# Designing a nanobody against a YigF family protein

The target is a YigF family translation initiation factor from Alphaproteobacteria.

Target sequence: MTRAKVPVNNSWGEAIGYSRAIRAGNIIIVSGTTATGPDGSLHPGDAEGQTIEILDRIGAVLRELDASIDDVVETRIFLRNMSDWEAVGKAHGAVFDKIRPSTTMVQAGALIDDSLLVEIAATAILAD

Starting nanobody, numbered sequentially along the chain: QVQLVESGGGSVQPGESLRLSCQASGRTFSKLVMAWYRQAPGKQRELVARITIAGTPEYGDSAWGRFTISRDNTRNTVYLQMTSLNVEDTAVYYCNGINNFARKSDGNYEYWGRGTQVTVSS

Computed backbone of the complex, before any changes:
């Protein structure tokens, strides 16, 4: 059984040598996802908006791998500032209210760009 | 489920402008990534513009610098403002919506309108 990969679509990501996501059998691992746009973060200064964008991107990637947000069993949330926990939690809850994955939320020392407030990694497990 | 209805198409002369609208039924519009696609006779459907849930636009090559996508979540509507139209813009324009938060139990995650004709001729 071959692994399916979603490639990165930016030049610096290509240089690092990683996949956007990998499916191995019934397990999908989605790399840390940010609200990166062409000129820094989408929704600068808006952690709730960045989180909504991130979760939309994760949902899209899961669909490329024949999965859905239903299959998410774990989220790991990295905040630039812990003071954003409530805004990020609100957006996460709006998506995962009925799914309720295992979740870690911590403050990171830095994210790759100063305008990024949130990064989220996800793990999905498909039935069968 | 979501129904998408386009309007604002029609016949115009080169250099003129048109504004397309697409109204969504139902309660999920604010969760949709919205887009405009077009298809000219004998050509493949191509992306014109896309707009994220939070309102960030992305443009296809054909739209570069001439078209603007926007959305109004209070009216459940996405717009395509087209300027400097030329005969190569003649196509059926389709509204598209994708719910990347859709659960398997929700059924469909992608929605298409029936299209609106734009004709640019002198």
């Amino acid at each position: 059984m071959t692994r399916a990969k979603v490639p990165v679509n930016n030049s610096w990501g290509e240089a690092i040598g990683y996949s956007r996501a990998i499916r191995a059998g019934n397990i999908i691992i989605v790399s840390g996802t940010t609200a990166t746009g062409p000129d820094g973060s989408l929704h600068p200064g808006d952690a709730e908006g960045q989180t909504i964008e991130i979760l939309d991107r994760i949902g899209a990637v899961l669909r490329e791998l024949d999965a859905s947000i239903d299959d998410v069993v774990e989220t790991r949330i990295f905040l630039r500032n812990m003071s954003d926990w409530e805004a990020v939690g609100k957006a996460h809850g709006a998506v995962f209210d009925k799914i309720r994955p295992s979740t870690t939320m911590v403050q990171a020392g830095a994210l790759i760009d100063d305008s990024l407030l949130v990064e989220i990694a996800a793990t999905a497990i498909l039935a069968d | 489920q979501v129904q998408l209805v386009e309007s604002g198409g029609g016949s115009v002369q080169p250099g003129e402008s048109l504004r397309l609208s697409c109204q969504a039924s139902g309660r999920t519009f604010s969760k949709l990534v919205m887009a405009w696609y077009r298809q000219a006779p004998g050509k493949q459907r191509e992306l014109v513009a896309r707009i994220t849930i939070a309102g960030t636009p992305e443009y296809g090559d054909s739209a570069w610098g001439r078209f603007t996508i926007s959305r109004d979540n209070t009216r459940n509507t996405v717009y395509l403002q087209m300027t400097s139209l030329n005969v190569e813009d003649t196509a059926v324009y389709y509204c598209n919506g994708i719910n990347n938060f859709a659960r398997k139990s929700d059924g469909n995650y992608e929605y298409w309108g029936r299209g609106t004709q734009v004709t640019v001729s002198s």

Every structure and every change in binding described here is computed, not measured.

## Round 1: A54P+F101S

Q: Binder Ala54, in CDR2, touches target His43, while Phe101, in CDR3, rests against target Leu55, Asp56 and Val95. Is A54P+F101S predicted to bind more tightly than the starting nanobody?

A: No, far less tightly, and the model cannot place it reliably. Serine removes a large hydrophobic ring and proline may distort CDR2, so either could be responsible. The starting design remains the parent sequence, the one on which the next variant is built.

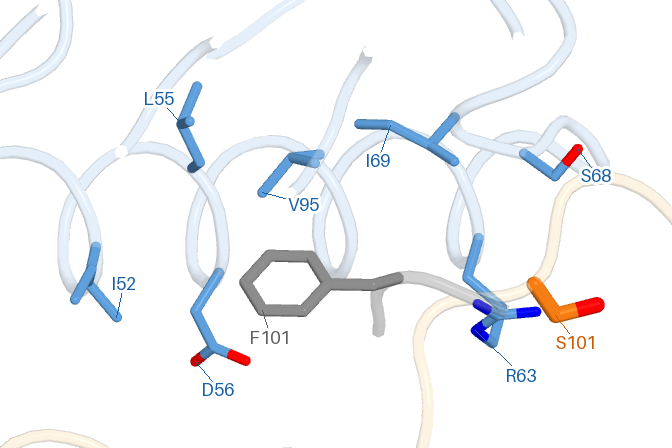
F101S laid onto the parent's pose, with the old side chain gray, the new one orange and target residues, including Leu55, Asp56 and Val95, blue. Throughout, dashed lines are the polar contacts of just the one model drawn; the discussion ignores those that don't recur across predictions.

## Round 2: R103Y

Q: Binder Arg103, in CDR3, forms a salt bridge with target Asp70. Is R103Y predicted to be affinity-enhancing, affinity-reducing or neutral?

A: Strongly affinity-reducing. Tyrosine reaches target Asp70, Lys98 and Ile99, but has no positive charge. The wider contact apparently cannot make up for the salt bridge.

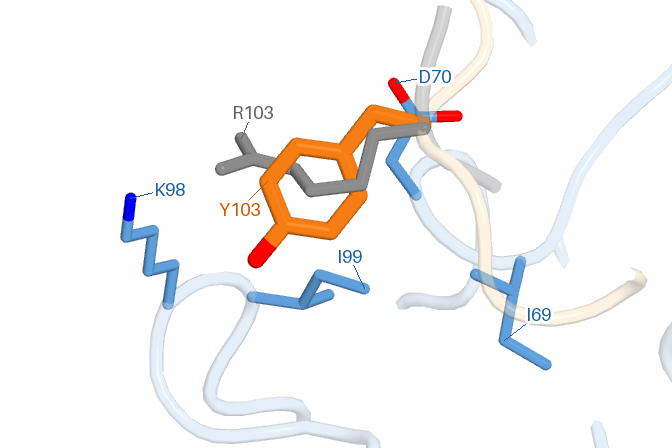
R103Y beside target Ile69, Asp70, Lys98 and Ile99.

## Round 3: Y109E

Q: Binder Tyr109, in CDR3, lies against target Arg63. What happens to binding with Y109E?

A: It is predicted to go down. Although glutamate could pair with arginine, Glu109 finds no lasting partner. Binder Ile98, Asn108 and Glu110 engage Arg63 instead, while some packing against target Asp56 and Ser68 is lost. An aromatic ring seems more useful here than an opposite charge.

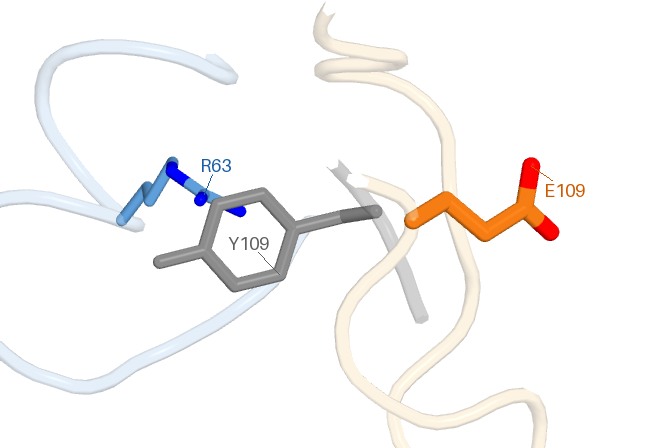
Y109E with target Arg63.

## Round 4: F101K

Q: F101K replaces the binder ring that meets target Leu55, Asp56 and Val95. Is this variant expected to bind more tightly than the parent sequence?

A: No, much less tightly, and no dependable complex emerges. Despite the nearby aspartate, this patch is largely hydrophobic, and burying a charged amine there is probably costly.

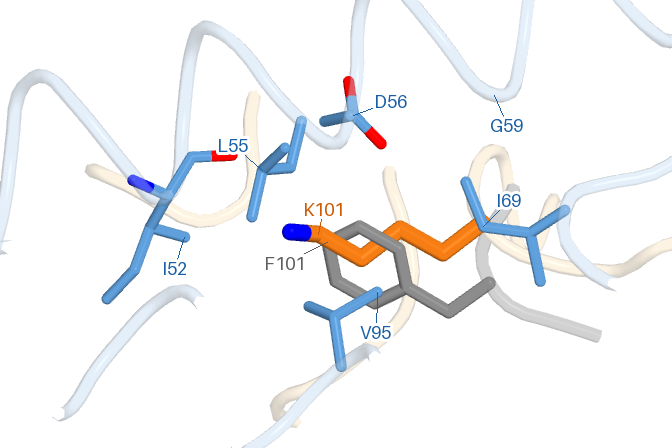
F101K overlaid on the parent's pose, near target Leu55, Asp56, Ile69 and Val95.

## Round 5: K104P

Q: Binder Lys104, in CDR3, touches target Ser68, forms a salt bridge with Asp71 and hydrogen-bonds to Asp70 through its backbone. Does K104P enhance affinity, reduce it or leave it alone?

A: It reduces predicted affinity. Proline sits against target Asp66 and Ala67 instead, and new contacts elsewhere do not compensate. Having neither a charge nor a backbone NH, it is probably a poor match for the aspartates.

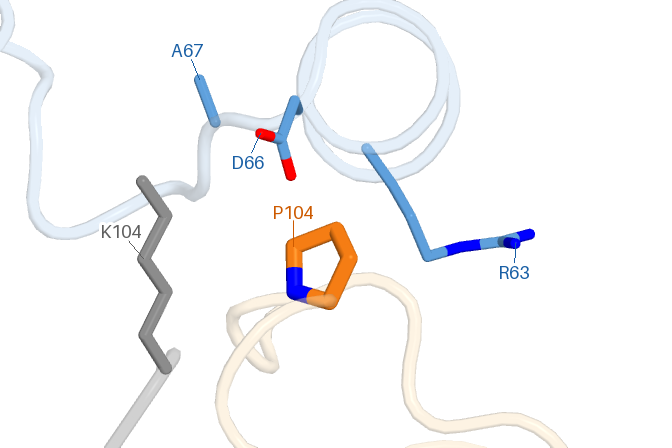
K104P near target Arg63, Asp66 and Ala67, with the parent laid onto the new pose.

## Round 6: F101S+A102I

Q: Binder Phe101 contacts target Leu55, Asp56 and Val95, and its neighbor Ala102 grazes target Arg63, Ser68 and Ile69. What happens to binding with F101S+A102I?

A: Predicted binding drops sharply, and the nanobody's placement becomes uncertain. Loss of the ring is a likely cause, with no rescue from a larger hydrophobic neighbor, though isoleucine may do harm of its own.

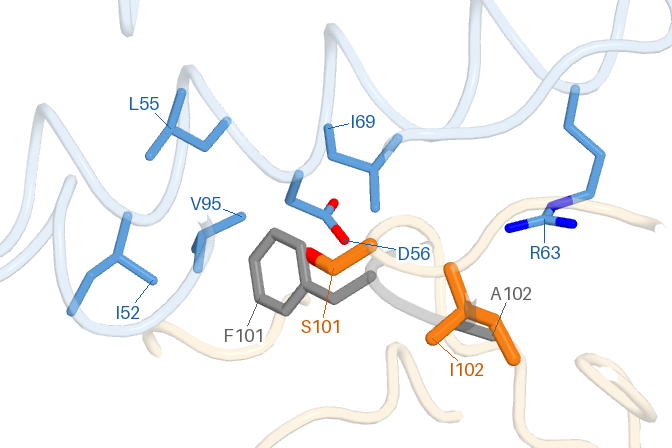
F101S+A102I laid onto the parent's pose, near target Leu55, Arg63, Ile69 and Val95.

## Round 7: N100G+Y109E

Q: Binder Asn100, in CDR3, hydrogen-bonds to target Asp56 and lies along the helix at Gly59 and Ala60; binder Tyr109 meets target Arg63. Is N100G+Y109E predicted to bind more tightly than the parent sequence?

A: No, far less tightly, with no trustworthy binding mode. Y109E alone is less damaging, which suggests that glycine adds a cost, perhaps by removing the hydrogen bond and loosening the loop.

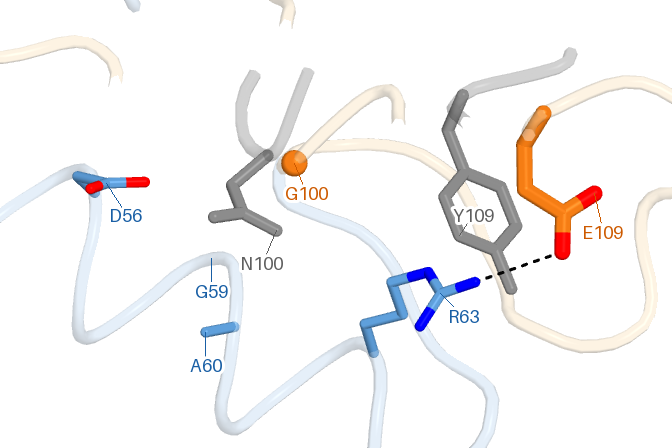
N100G+Y109E with target Asp56, Gly59, Ala60 and Arg63.

## Round 8: T56Y

Q: Binder Thr56, in CDR2, touches Leu42 in a target loop. Would you class T56Y as affinity-enhancing, affinity-reducing or neutral?

A: Affinity-enhancing in the prediction, so this becomes the parent sequence. Tyrosine keeps the Leu42 contact, and its broad ring may cover the leucine better. The gain comes despite the loss of the backbone hydrogen bond from binder Lys104 to target Asp70.

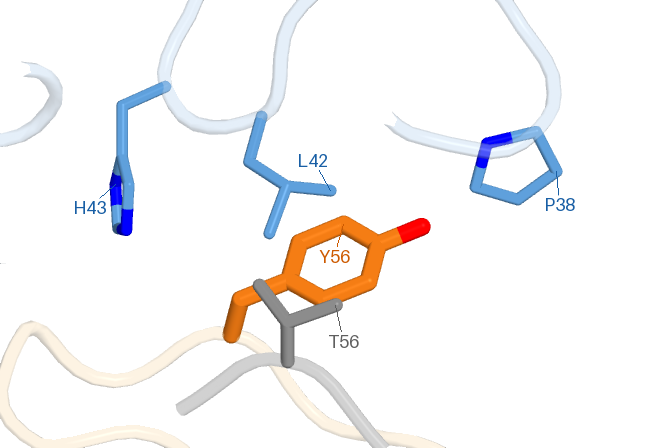
T56Y beside target Pro38, Leu42 and His43.

## Round 9: T52R

Q: Binder Thr52, in CDR2, only brushes target His43 and Glu53. What happens to binding with T52R?

A: It is predicted to go up, and the substitution is carried forward. Arginine forms a salt bridge with target Glu53, probably because it has both the reach and the charge that threonine lacks.

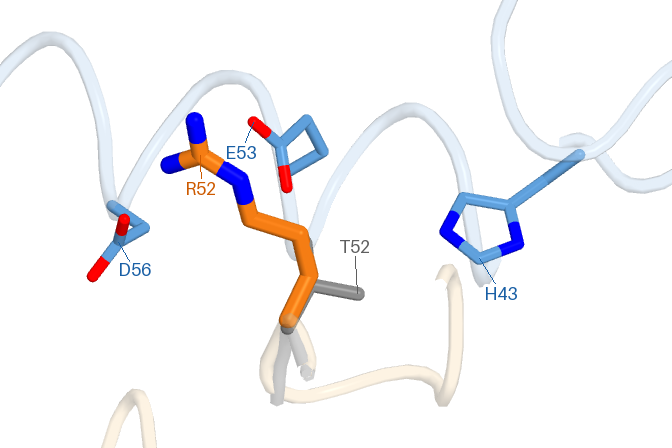
T52R with target His43, Glu53 and Asp56.

## Round 10: V33I+A54L

Q: Binder Val33, in CDR1, has only glancing contact with target Asp56, and binder Ala54 sits against target His43. Is V33I+A54L expected to bind more tightly than the parent sequence?

A: No, much less tightly. Ile33 stays marginal, while Leu54 meets target Glu48, Ile52, Lys90, Ala91 and Ala94 in a shifted pose. Binder Tyr56 leaves target Leu42, and binder Asn100 loses its hydrogen bond to target Asp56. Leucine may be too bulky for the original fit, although it is not tested alone.

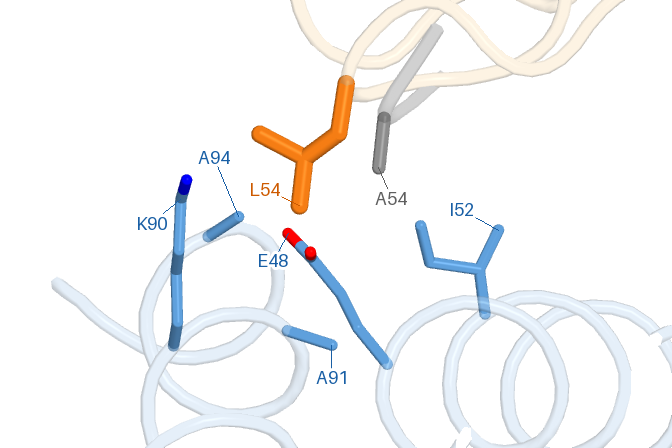
A54L among target Glu48, Ile52, Lys90, Ala91 and Ala94, with the parent laid onto the new pose.

## Round 11: R52N+F101K

Q: Binder Arg52 pairs with target Glu53, and binder Phe101 now nestles among target Leu55, Asp56, Ile69 and Val95. Is R52N+F101K affinity-enhancing, affinity-reducing or neutral?

A: Strongly affinity-reducing in the model, which finds no convincing arrangement. F101K is already very damaging alone, so any further cost of giving up the salt bridge cannot be judged.

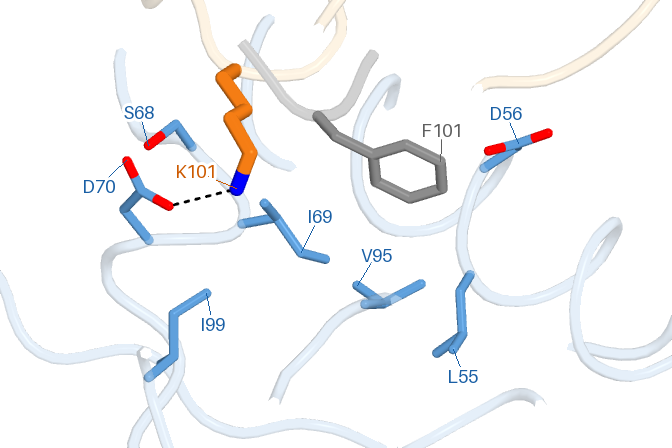
F101K with target residues including Leu55, Asp56, Ile69 and Val95.

## Round 12: I53L+N100L

Q: Binder Ile53, in CDR2, leans on target Ile52 and Asp56, while binder Asn100 now hydrogen-bonds to target Asp56 and Arg63. What happens to binding with I53L+N100L?

A: Computed binding falls steeply. Leu53 merely skims target Asp56, and Leu100 contacts target Gly59 and Ile69 without the hydrogen bonds. The nanobody shifts, losing contacts with target Leu42, His43 and Leu55. Altered branching at 53, lost polarity at 100, or both may be the cause.

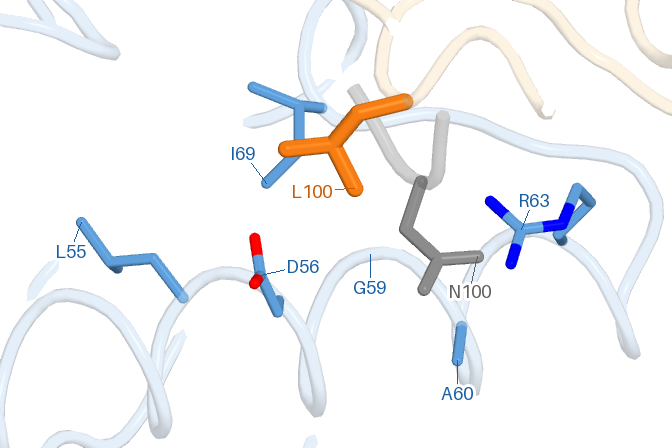
N100L near target Asp56, Gly59, Arg63 and Ile69.

## Round 13: N99D

Q: Binder Asn99, in CDR3, has a backbone hydrogen bond to target Arg63 in the starting design, but no persistent contact in the parent sequence. Is N99D predicted to bind more tightly?

A: No, less tightly. Aspartate finds no partner either. Binder Phe101 loses target Ile69, while binder Tyr56 gains target Pro38 and binder Lys104 regains its bond to target Asp70. These mixed changes do not clearly explain the result.

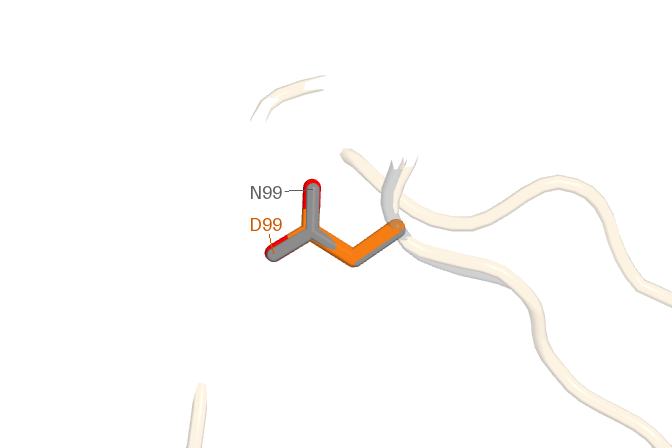
N99D, with no target residue near enough to be drawn.

## Round 14: Y56T

Q: Binder Tyr56 lies against target Leu42. Is Y56T, which restores the original residue, affinity-enhancing, affinity-reducing or neutral?

A: Affinity-reducing, by prediction, so tyrosine stays. Threonine still touches Leu42, but presumably covers less of it. This agrees with round 8, now with binder Arg52 present.

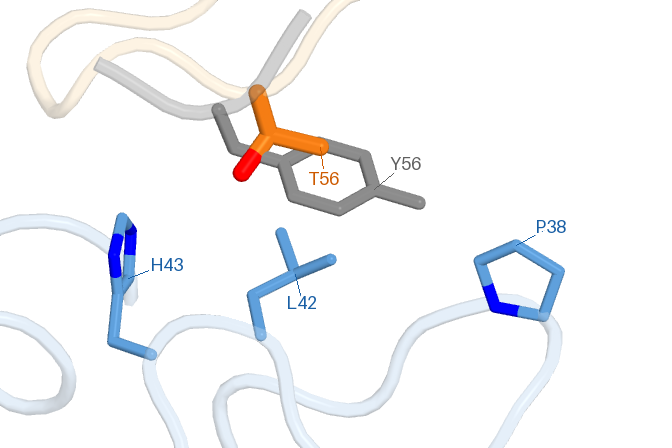
Y56T beside target Pro38, Leu42 and His43.

## Round 15: T28S+R52K

Q: Binder Thr28, in CDR1, has no regular contact with the target, whereas Arg52 forms the salt bridge to target Glu53. What happens to binding with T28S+R52K?

A: It is expected to go up, and both substitutions join the parent sequence. Ser28 remains uninvolved, and Lys52 keeps the bridge despite the like charge of target Arg57 nearby. Among other adjustments, binder Asn100 gains a backbone hydrogen bond with target Ala60. Lysine may fit better, but the credit cannot be divided.

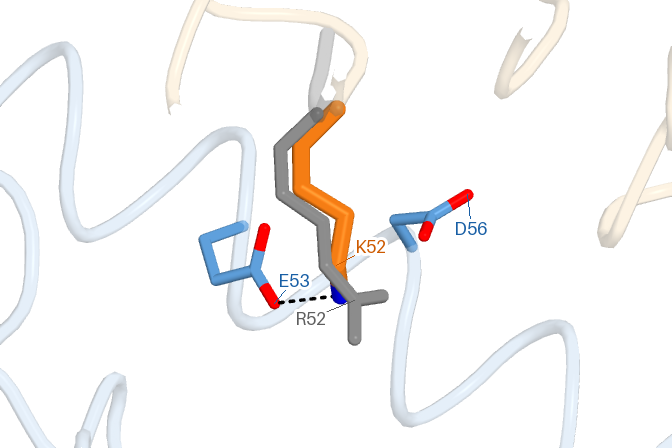
R52K with target Glu53 and Asp56.

## Round 16: N100Y+A102L

Q: Binder Asn100 hydrogen-bonds with target Asp56, Ala60 and Arg63, and binder Ala102 lightly brushes target Arg63, Ala67 and Ser68. Is N100Y+A102L predicted to bind more tightly than the parent sequence?

A: No, far less tightly. Tyr100 still bonds to target Asp56 and makes a backbone bond with Ile69, while Leu102 gains little contact. However, the nanobody moves, and its Ile53 comes away from target Ile52 and Asp56. The added bulk probably cannot fit the original arrangement.

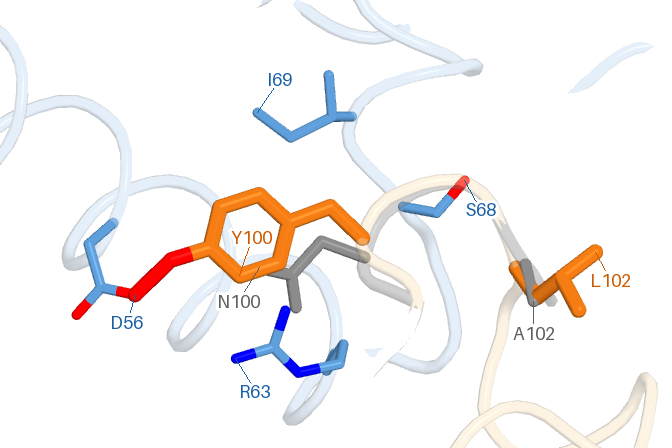
N100Y+A102L near target Asp56, Arg63, Ser68 and Ile69, with the parent laid onto the new pose.

## Round 17: K31M+G107P

Q: Neither binder Lys31, in CDR1, nor Gly107, in CDR3, consistently touches the target. Is K31M+G107P affinity-enhancing, affinity-reducing or neutral?

A: It is predicted to be affinity-enhancing, and both substitutions are kept. Met31 just reaches target Ile52 and Val95, and Pro107 has no stable contact. The pose shifts, trading some contacts for packing of binder Arg103 against target Ile69 and Asp70. Methionine may suit the hydrophobic edge, or proline may stiffen CDR3; neither effect is isolated.

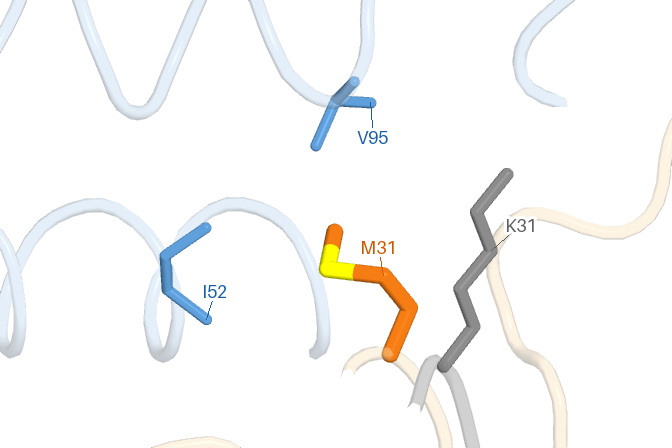
K31M beside target Ile52 and Val95.

## Round 18: F101G

Q: Binder Phe101 sits among target Leu55, Asp56, Ile69 and Val95. What happens to binding with F101G?

A: Predicted binding goes down greatly, and no reliable complex is found. Removing the side chain probably leaves the hydrophobic patch unfilled, consistent with the serine and lysine variants.

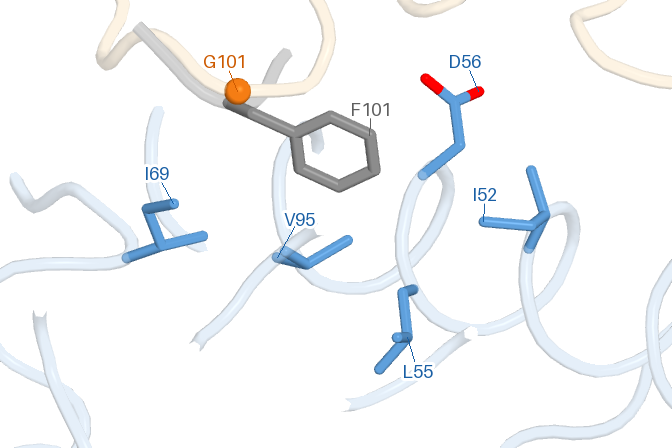
F101G laid onto the parent's pose, near target Leu55, Asp56, Ile69 and Val95.

## What the target wants from a binder

The best design comes from round 17. It carries T28S+K31M+T52K+T56Y+G107P and is predicted to bind far better than the start, with a confidently modelled interface.

Final sequence: QVQLVESGGGSVQPGESLRLSCQASGRSFSMLVMAWYRQAPGKQRELVARIKIAGYPEYGDSAWGRFTISRDNTRNTVYLQMTSLNVEDTAVYYCNGINNFARKSDPNYEYWGRGTQVTVSS

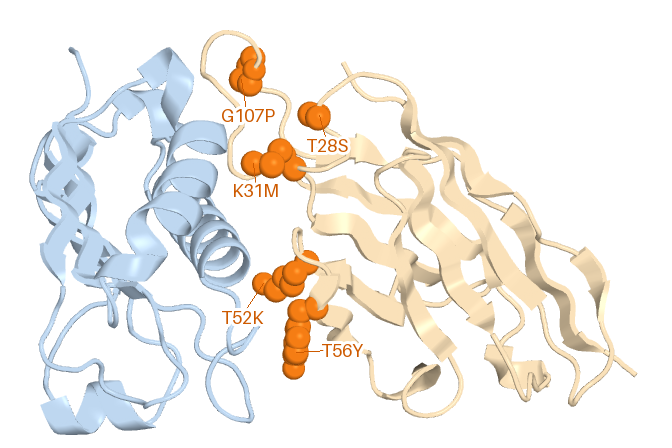
The final complex, with the target pale blue, the binder pale orange and side chains that differ from the start shown as orange spheres.

In CDR3, the predictions favor a hydrophobic anchor flanked by polar contacts. Binder Phe101 covers target Leu55, Ile69 and Val95, and every variant lacking it fares far worse. The compact binder Asn100 hydrogen-bonds to target Asp56 and Arg63. Positive side chains at binder 103 and 104 pair with target Asp70 and Asp71, and the ring of binder Tyr109 lies against target Arg63.

In CDR2, they favor a positive residue at binder 52 for target Glu53, and tyrosine over threonine at binder 56 for target Leu42. Between these, the best design keeps Ile53 and the small Ala54. Binder Ser28, Met31 and Pro107 each arrive alongside another substitution, so their individual value is uncertain.

The predictions argue against removing the anchor ring, giving up the CDR3 salt bridges, or placing acidic residues at binder 99 or 109. Larger side chains at binder 54 or 100 also look risky, though they are tested only in combination: those variants make new contacts, but shift the nanobody away from ones it already has.